The starting design was a 68-residue minibinder, modelled against an anti-anti-sigma factor from Nonomuraea. It sat with a strand along the edge of the target's sheet and its second helix against a target helix.

The target sequence: MTDNEHSGQTESPPDAPLQPADSPSDDFSVRVRIRGDVLLIELKGLLAGPSVDMLQMYVVSTLATHVSPKVIMDIDGVTLMDEAGLGVLRTATYRAREAGGRLVIAGGHRLLDADVNGLERAATISDAFSGLNASGGTASS

The starting binder: PPSRKDRLLARLRALARRPRLTRSEFREFLSIYRPYLRLVAEDIAAGEEVDVEIEFPQRPNFEEDEAQ

Structure prediction before any mutation:
């Protein structure tokens, strides 16, 4: 009797995933641009749920591969961010500093309160880039 | 013939285009990304003007390589 519902049609169905709810759509993306000695990470869309775990893995991989990480994370395209997403930004900021570099969060005024802590912030990518280069741009520095 | 850096970037792009990645393919993406960035870092240190762009795999439903 179990053969009627179990047989045949489950062998190659598209619903094999173990996830209990709908997976998030393609509304979160990460793009990396490298300009000069600065690595720009551009985020767009929903920074919540599974996308947080993926971003965490990308950040760890990025920080592990550079000898002087000057990193800008542009969040101006992020539409929504949960507490876990903010946690990843804080952890990334700390990890970059621990690795001897810096990670600057660019944009995201609508997502982040003015009193948020644990981040290094700039209003724009250009401001972040200038700030990263100014601290290392003179012989006396 | 394409450079090692070009071959790695092409593989990263191919993985990022797939509509669904297995967990193994996602780990492969990350394992290629790191040596690619090291090659780029060497070019920067050599004084080359670098301007490159990598799109990461979007949030897929992960599937096991062997799942059926």

The binder's residues 50 to 56 made backbone hydrogen bonds with the target's Gly36, Ile34, Val32 and Val30, while its acidic side chains paired with the target's Arg31 and Arg35. Its helix covered the target from Met57 to Thr65, and the loop after its strand reached the target's Met54. Every structure here was computed, as was every verdict on whether binding rose, fell or held. Each trial made one or more swaps in the parent sequence, the best binder up to that point.

The first trial put Gln58Thr on the binder, and predicted binding went down. The glutamine had only grazed the target, whereas threonine hydrogen-bonded to the backbone of the target's Phe28 and lay against its Ser29 and Val30. The added contacts did not explain the decline.

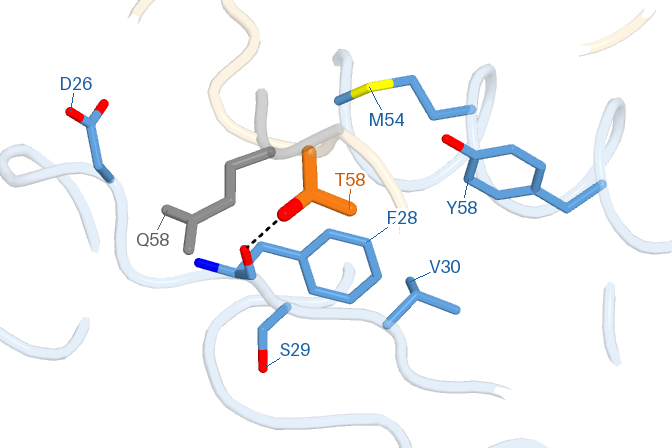
Gln58Thr near the target's Phe28, Ser29 and Val30, with the old side chain gray, the new one orange and target residues blue. Dashes in these pictures mark polar contacts in a single prediction; only those that persist from model to model count as bonds in the text.

As a result of Arg34Met + Asp51Glu + Glu55Asp, computed affinity decreased. Methionine rested on the target's Ser61 and Thr65 as arginine had, and both acids kept their salt bridges, to the target's Arg35 and Arg31 respectively. Nothing in these contacts singled out a cause.

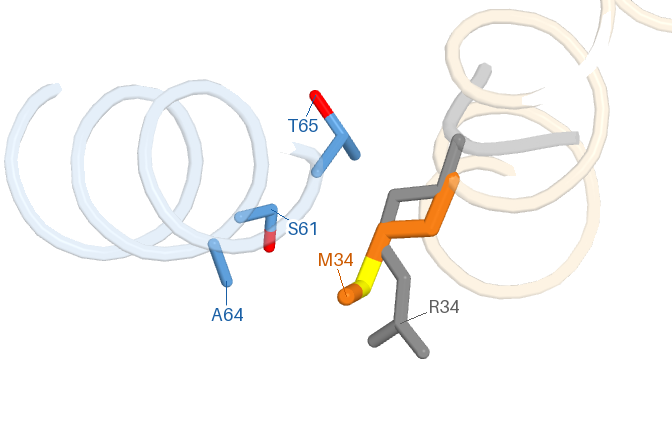
Arg34Met beside the target's Ser61, Ala64 and Thr65.

Introducing Leu30Pro + Tyr33Asp + Pro57Lys was predicted to lower binding sharply, and the binder could no longer be placed reliably. In the parent sequence, Leu30 and Pro57 had met the target's Tyr58, and Tyr33 had hydrogen-bonded to its Thr62. A proline within the helix and a charge replacing an interface ring were both plausible causes.

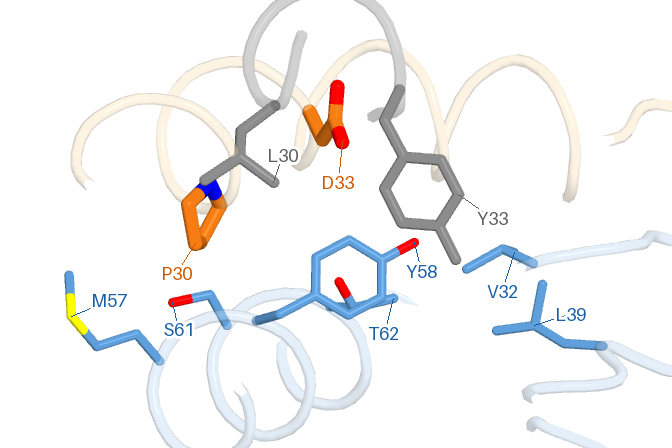
Tyr33Asp and Leu30Pro near the target's Tyr58, Ser61 and Thr62.

The Arg59Pro + Pro60Glu form of the binder gripped the target less tightly in the model. The new proline settled on the target's Met54, which arginine had only brushed, but Glu60 gave up the old proline's contact with that same residue. The loop may have traded one nonpolar contact for another while acquiring an unpartnered charge.

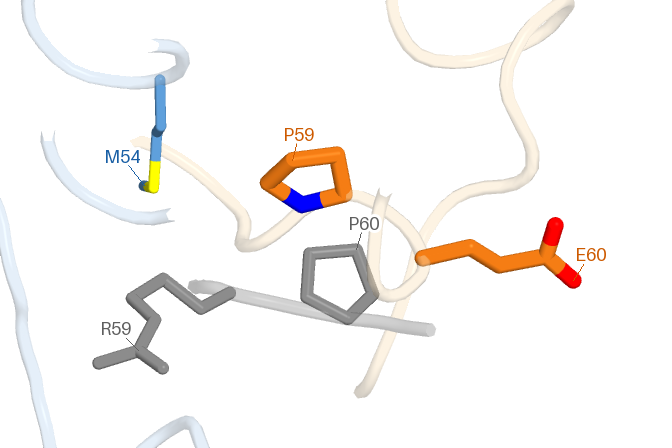
Arg59Pro and Pro60Glu by the target's Met54, with the old binder overlaid on the new pose.

Where Glu55Asp + Arg59Pro was made, predicted affinity climbed. Asp55 kept the salt bridge to the target's Arg31, and Pro59 lay on the target's Met54 and Met57, although the binder's Pro60 lost touch with Met54. The binder's Gln58 gained a hydrogen bond to the backbone of the target's Phe28. A rigid, nonpolar ring plausibly suited the two methionines, but neither swap was tested alone. Both entered the parent sequence.

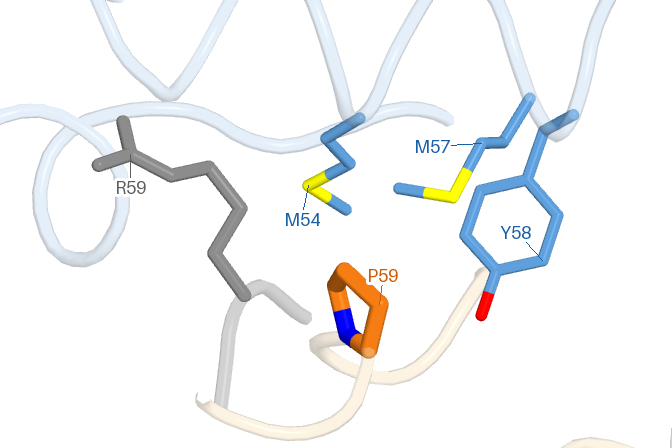
Arg59Pro by the target's Met54, Met57 and Tyr58, with the old binder overlaid on the new pose.

Grafting Val50Pro + Pro59His onto the parent sequence greatly loosened its modelled grip. Pro50 kept valine's backbone bond to the target's Gly36, but histidine scarcely reached the target's Met54 and left its Met57 uncovered. The binder's Gln58 also lost its hydrogen bond, so a disturbed loop may have contributed.

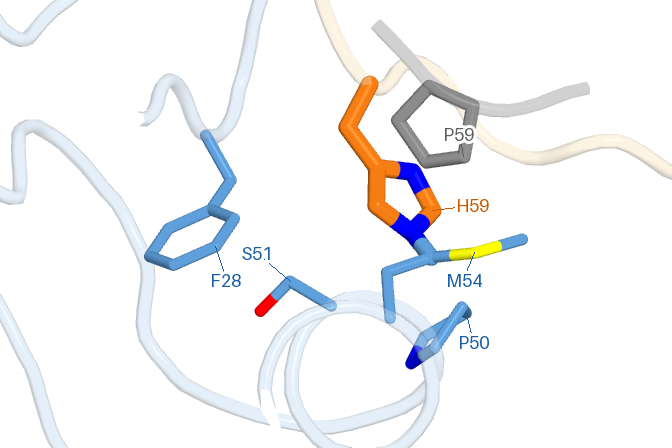
Pro59His near the target's Phe28 and Met54, with the old binder overlaid on the new pose.

With Asp55Ala + Phe56Tyr + Pro59Asp on the binder, predicted binding was far down. The pose shifted. Alanine still touched the target's Arg31 but could not form a salt bridge, and Asp59 brought a charge against the target's Met54. Tyr56 lost phenylalanine's backbone bond to the target's Val30 and its packing on Val30 and Val32, suggesting that this end of the strand had come loose.

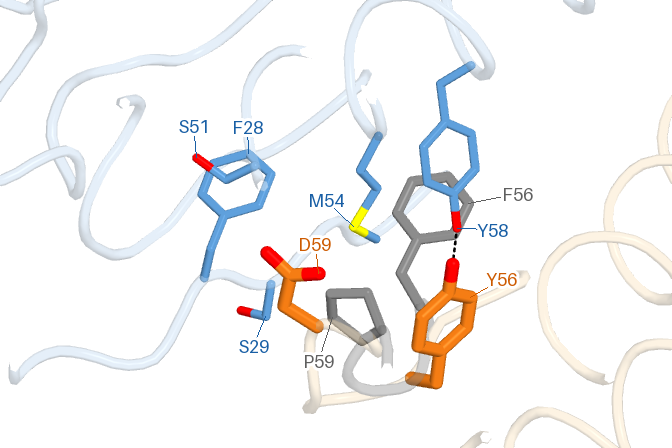
Phe56Tyr and Pro59Asp near the target's Phe28, Met54 and Tyr58, with the old binder overlaid on the new pose.

As a result of Ile44Leu + Phe56Tyr, computed affinity dropped steeply. Leucine touched the target's Gly36 as well as Asp37. This time tyrosine kept phenylalanine's contacts and added a hydrogen bond to the target's Thr62, while the binder's helix lost contact with the target's Val67. A hydroxyl may have fitted poorly in this largely nonpolar pocket, though tyrosine was never tried alone.

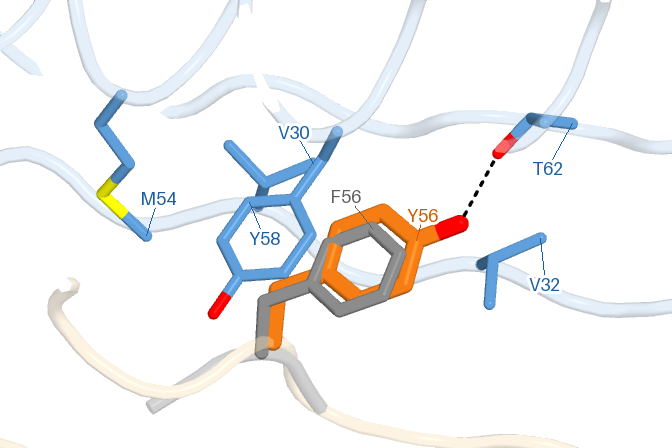
Phe56Tyr among the target's Val30, Val32, Tyr58 and Thr62.

Introducing Arg34Met + Ala41Arg + Phe56Met was predicted to raise binding. Met34 lay on the target's Ser61 and Thr65, giving up a hydrogen bond to the serine. Where alanine had touched the target's Val67, Arg41 reached His66 and hydrogen-bonded to the backbone of Thr65. Met56 kept phenylalanine's contacts with the target's Val30, Val32 and Tyr58. The new bond or a more pliable fit in the pocket could have helped, and all three swaps were carried forward.

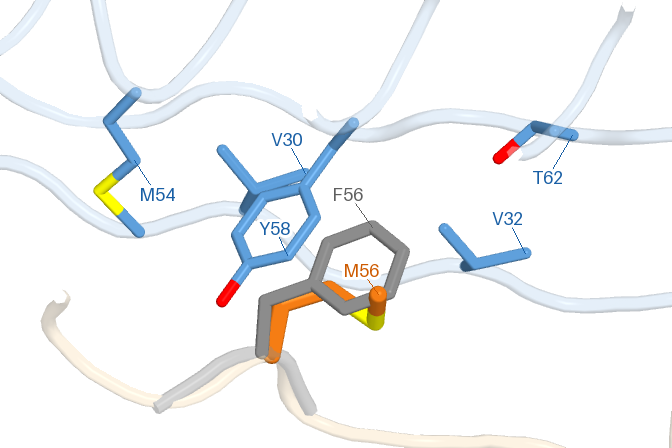
Phe56Met among the target's Val30, Val32 and Tyr58.

The Asp51Glu + Gln58Gly form was predicted to grip much less tightly. Asp51, by then paired with the target's Arg33, lost that salt bridge on becoming glutamate. Glycine lost glutamine's hydrogen bond to the target's Phe28 and most of its contact with Met54. The strand and the loop had each given up a polar link.

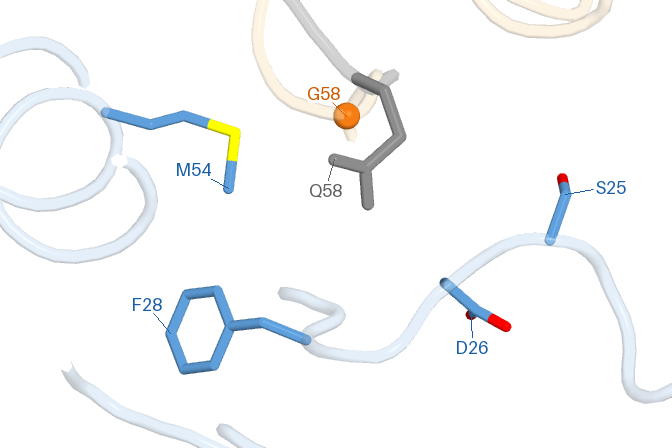
Gln58Gly near the target's Asp26, Phe28 and Met54.

Where Val52Asn + Glu53Lys + Pro59Leu was made, modelled affinity fell a long way. Asparagine kept the backbone bond to the target's Ile34 but lost valine's packing against it. Lysine replaced a salt bridge to the target's Arg31 with a like charge close by, while Leu59 still touched the target's Met54. Repulsion and lost nonpolar contact were both likely costs.

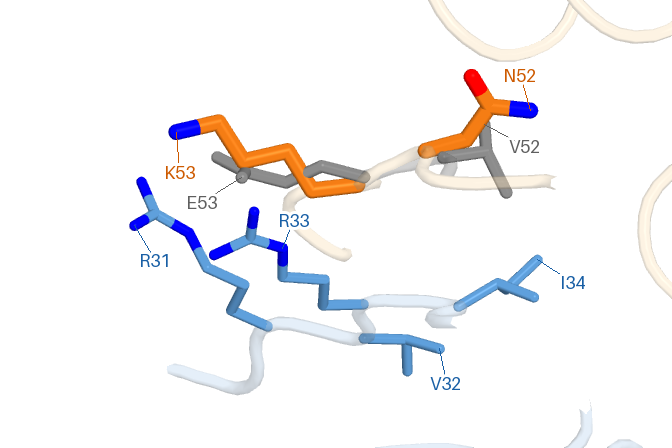
Glu53Lys and Val52Asn along the target's Arg31, Arg33 and Ile34, with the old binder overlaid on the new pose.

Grafting Ile44Val onto the parent sequence left its predicted grip about the same. Valine touched the target's Gly36, as isoleucine had, and also Asp37. The extra methyl group seemed to matter little here, and the parent sequence kept isoleucine.

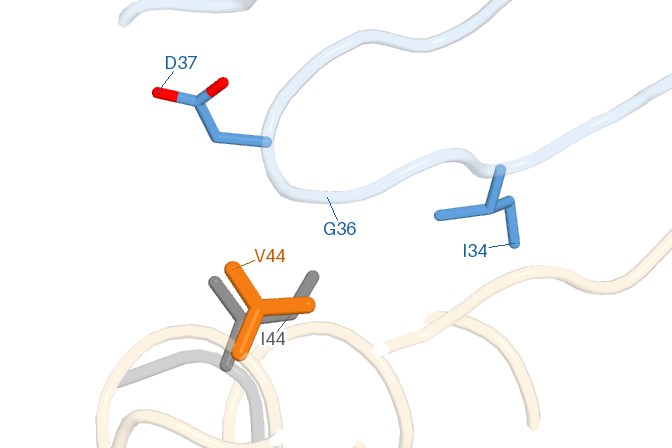
Ile44Val beside the target's Ile34, Gly36 and Asp37.

With Asp51Gln on the binder, computed binding went down. The salt bridge to the target's Arg33 disappeared, and the neutral amide only skimmed the target's Ile34. This suggested that a negative charge was useful beside the target's arginines.

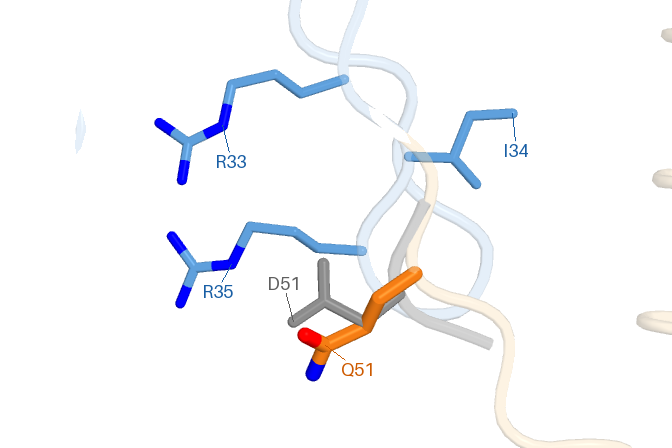
Asp51Gln near the target's Arg33, Ile34 and Arg35.

As a result of Pro60Glu, predicted affinity decreased. Neither residue made a lasting contact with the target, so the contacts offered no explanation. Proline may have helped hold the loop in shape, which would also fit the earlier decline when this swap accompanied Arg59Pro.

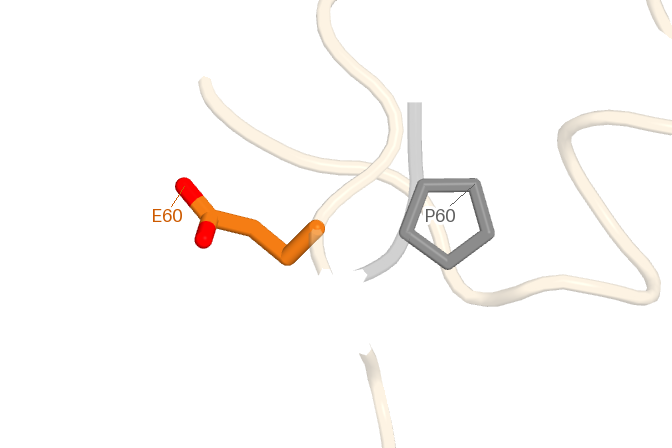
Pro60Glu, with the old binder overlaid on the new pose and no target residue near enough to draw.

Introducing Glu53Tyr was predicted to raise binding. Tyrosine gave up the salt bridge to the target's Arg31 but still lay against both Arg31 and Arg33. An aromatic ring offers a broad face to arginine side chains and can attract their positive charge, which may have outweighed the lost ion pair. Tyr53 joined the parent sequence.

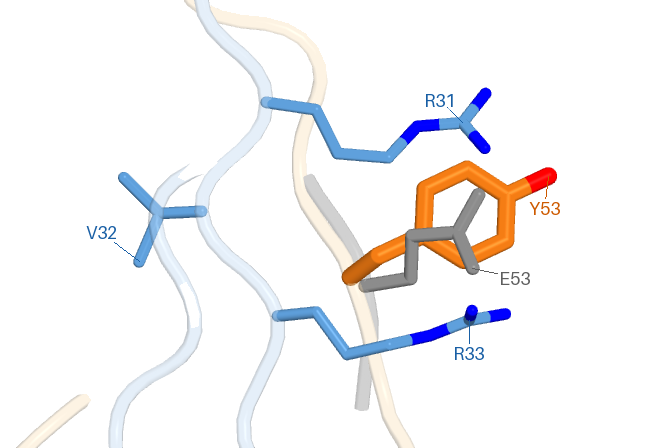
Glu53Tyr beside the target's Arg31, Val32 and Arg33.

The Asp51Glu form gripped the target about as tightly in the model, and was not kept. Glutamate lost aspartate's salt bridge to the target's Arg33 and made only glancing contact with Ile34 and Arg35. Since glutamine had done worse in an earlier parent sequence, the charge may have mattered more than one particular bridge.

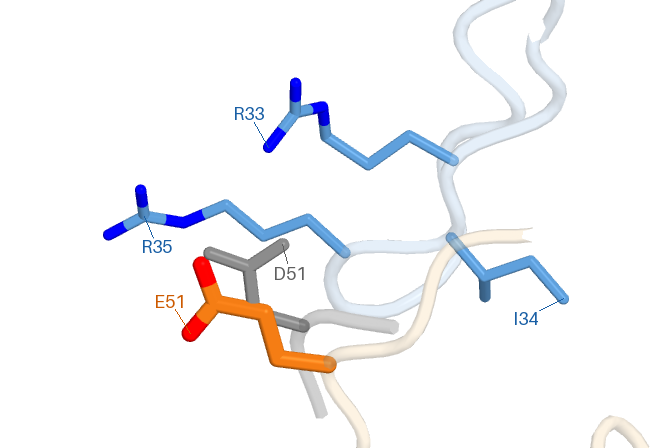
Asp51Glu near the target's Arg33, Ile34 and Arg35.

Where Tyr33Lys + Asp51Glu + Phe62Tyr was made, predicted affinity dropped heavily. Lysine hydrogen-bonded to the target's Ser61 and Thr62 but lacked the ring's packing on Thr62, and Tyr62 lost phenylalanine's contact with the target's Met57. The binder's Arg41 and Val50 also lost their hydrogen bonds to the target's backbone. Glu51 kept the bridge to the target's Arg33 and had been tolerated alone, which pointed toward the other two swaps.

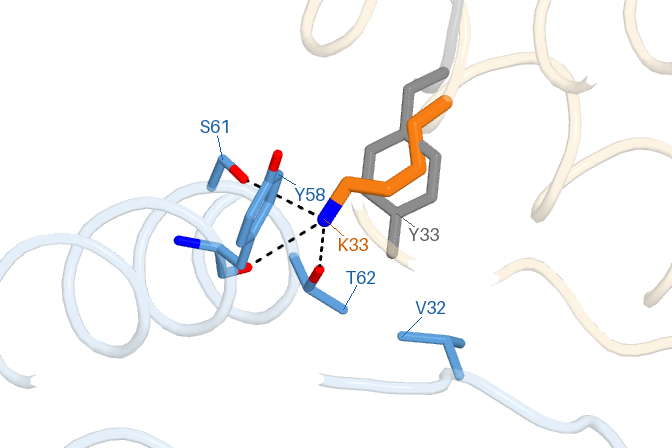
Tyr33Lys near the target's Tyr58, Ser61 and Thr62.

Grafting Gln58Gly onto the parent sequence loosened its computed grip. Glutamine's hydrogen bond to the target's Phe28 and its packing on Met54 were gone, and the binder's Pro59 came away from the target's Met57. Made alone, this swap suggested that glutamine helped seat the loop.

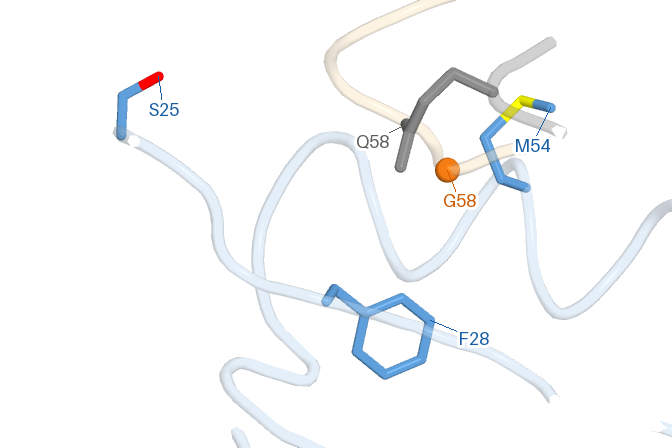
Gln58Gly near the target's Ser25, Phe28 and Met54.

With Arg20Lys + Tyr53Glu on the binder, predicted binding went down. Position 20 had no stable target contact with either side chain. Glutamate lay against the target's Arg31 and Arg33 without forming a salt bridge, so losing the ring was the likelier cause, in keeping with the gain from Glu53Tyr.

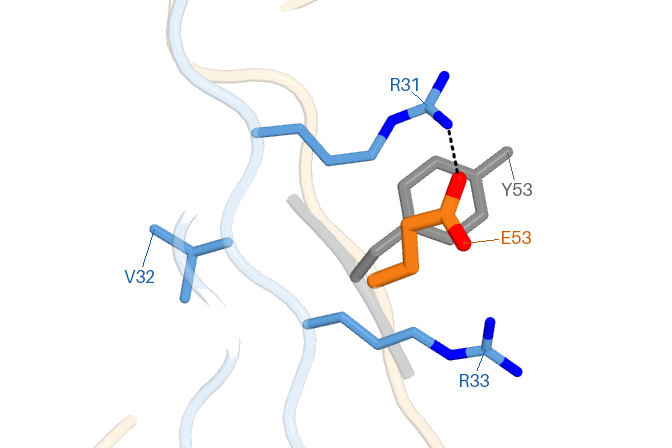
Tyr53Glu beside the target's Arg31, Val32 and Arg33.

The best design overall carried Arg34Met + Ala41Arg + Glu53Tyr + Glu55Asp + Phe56Met + Arg59Pro. It was predicted to bind far better than the starting design, with a confidently modelled interface.

The final binder: PPSRKDRLLARLRALARRPRLTRSEFREFLSIYMPYLRLVREDIAAGEEVDVYIDMPQPPNFEEDEAQ

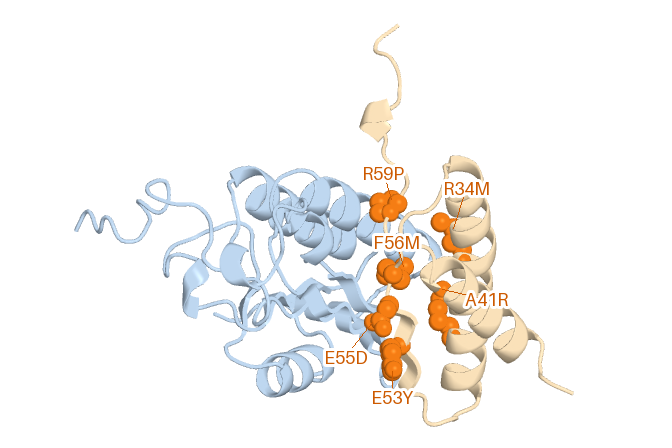
The final complex, with the target pale blue, the binder pale orange and side chains that differ from the start as orange spheres.

For this target, the predictions favored a binder strand paired along the target's Val30 to Gly36. Toward the target's Arg31, Arg33 and Arg35, they favored acids at binder positions 51 and 55 with a tyrosine between them at 53. The nonpolar Val52 and Met56 covered the target's Ile34 and the pocket formed by its Val30, Val32 and Tyr58. In the binder's loop, the preference was for Gln58 bonding to the backbone of the target's Phe28, followed by Pro59 on the target's two methionines and a second proline at 60. On the helix, the best model kept the ring of Tyr33 on the target's Thr62, with Met34 and Arg41 at its Thr65, though those two swaps were never isolated.

The predictions went against a neutral amide at binder position 51, glycine or threonine at 58, and glutamate at 60. On the weaker evidence of combined swaps, they also disfavored proline at 30, a charge at 33, asparagine at 52, lysine at 53, tyrosine at 56 or 62, and replacing Pro59.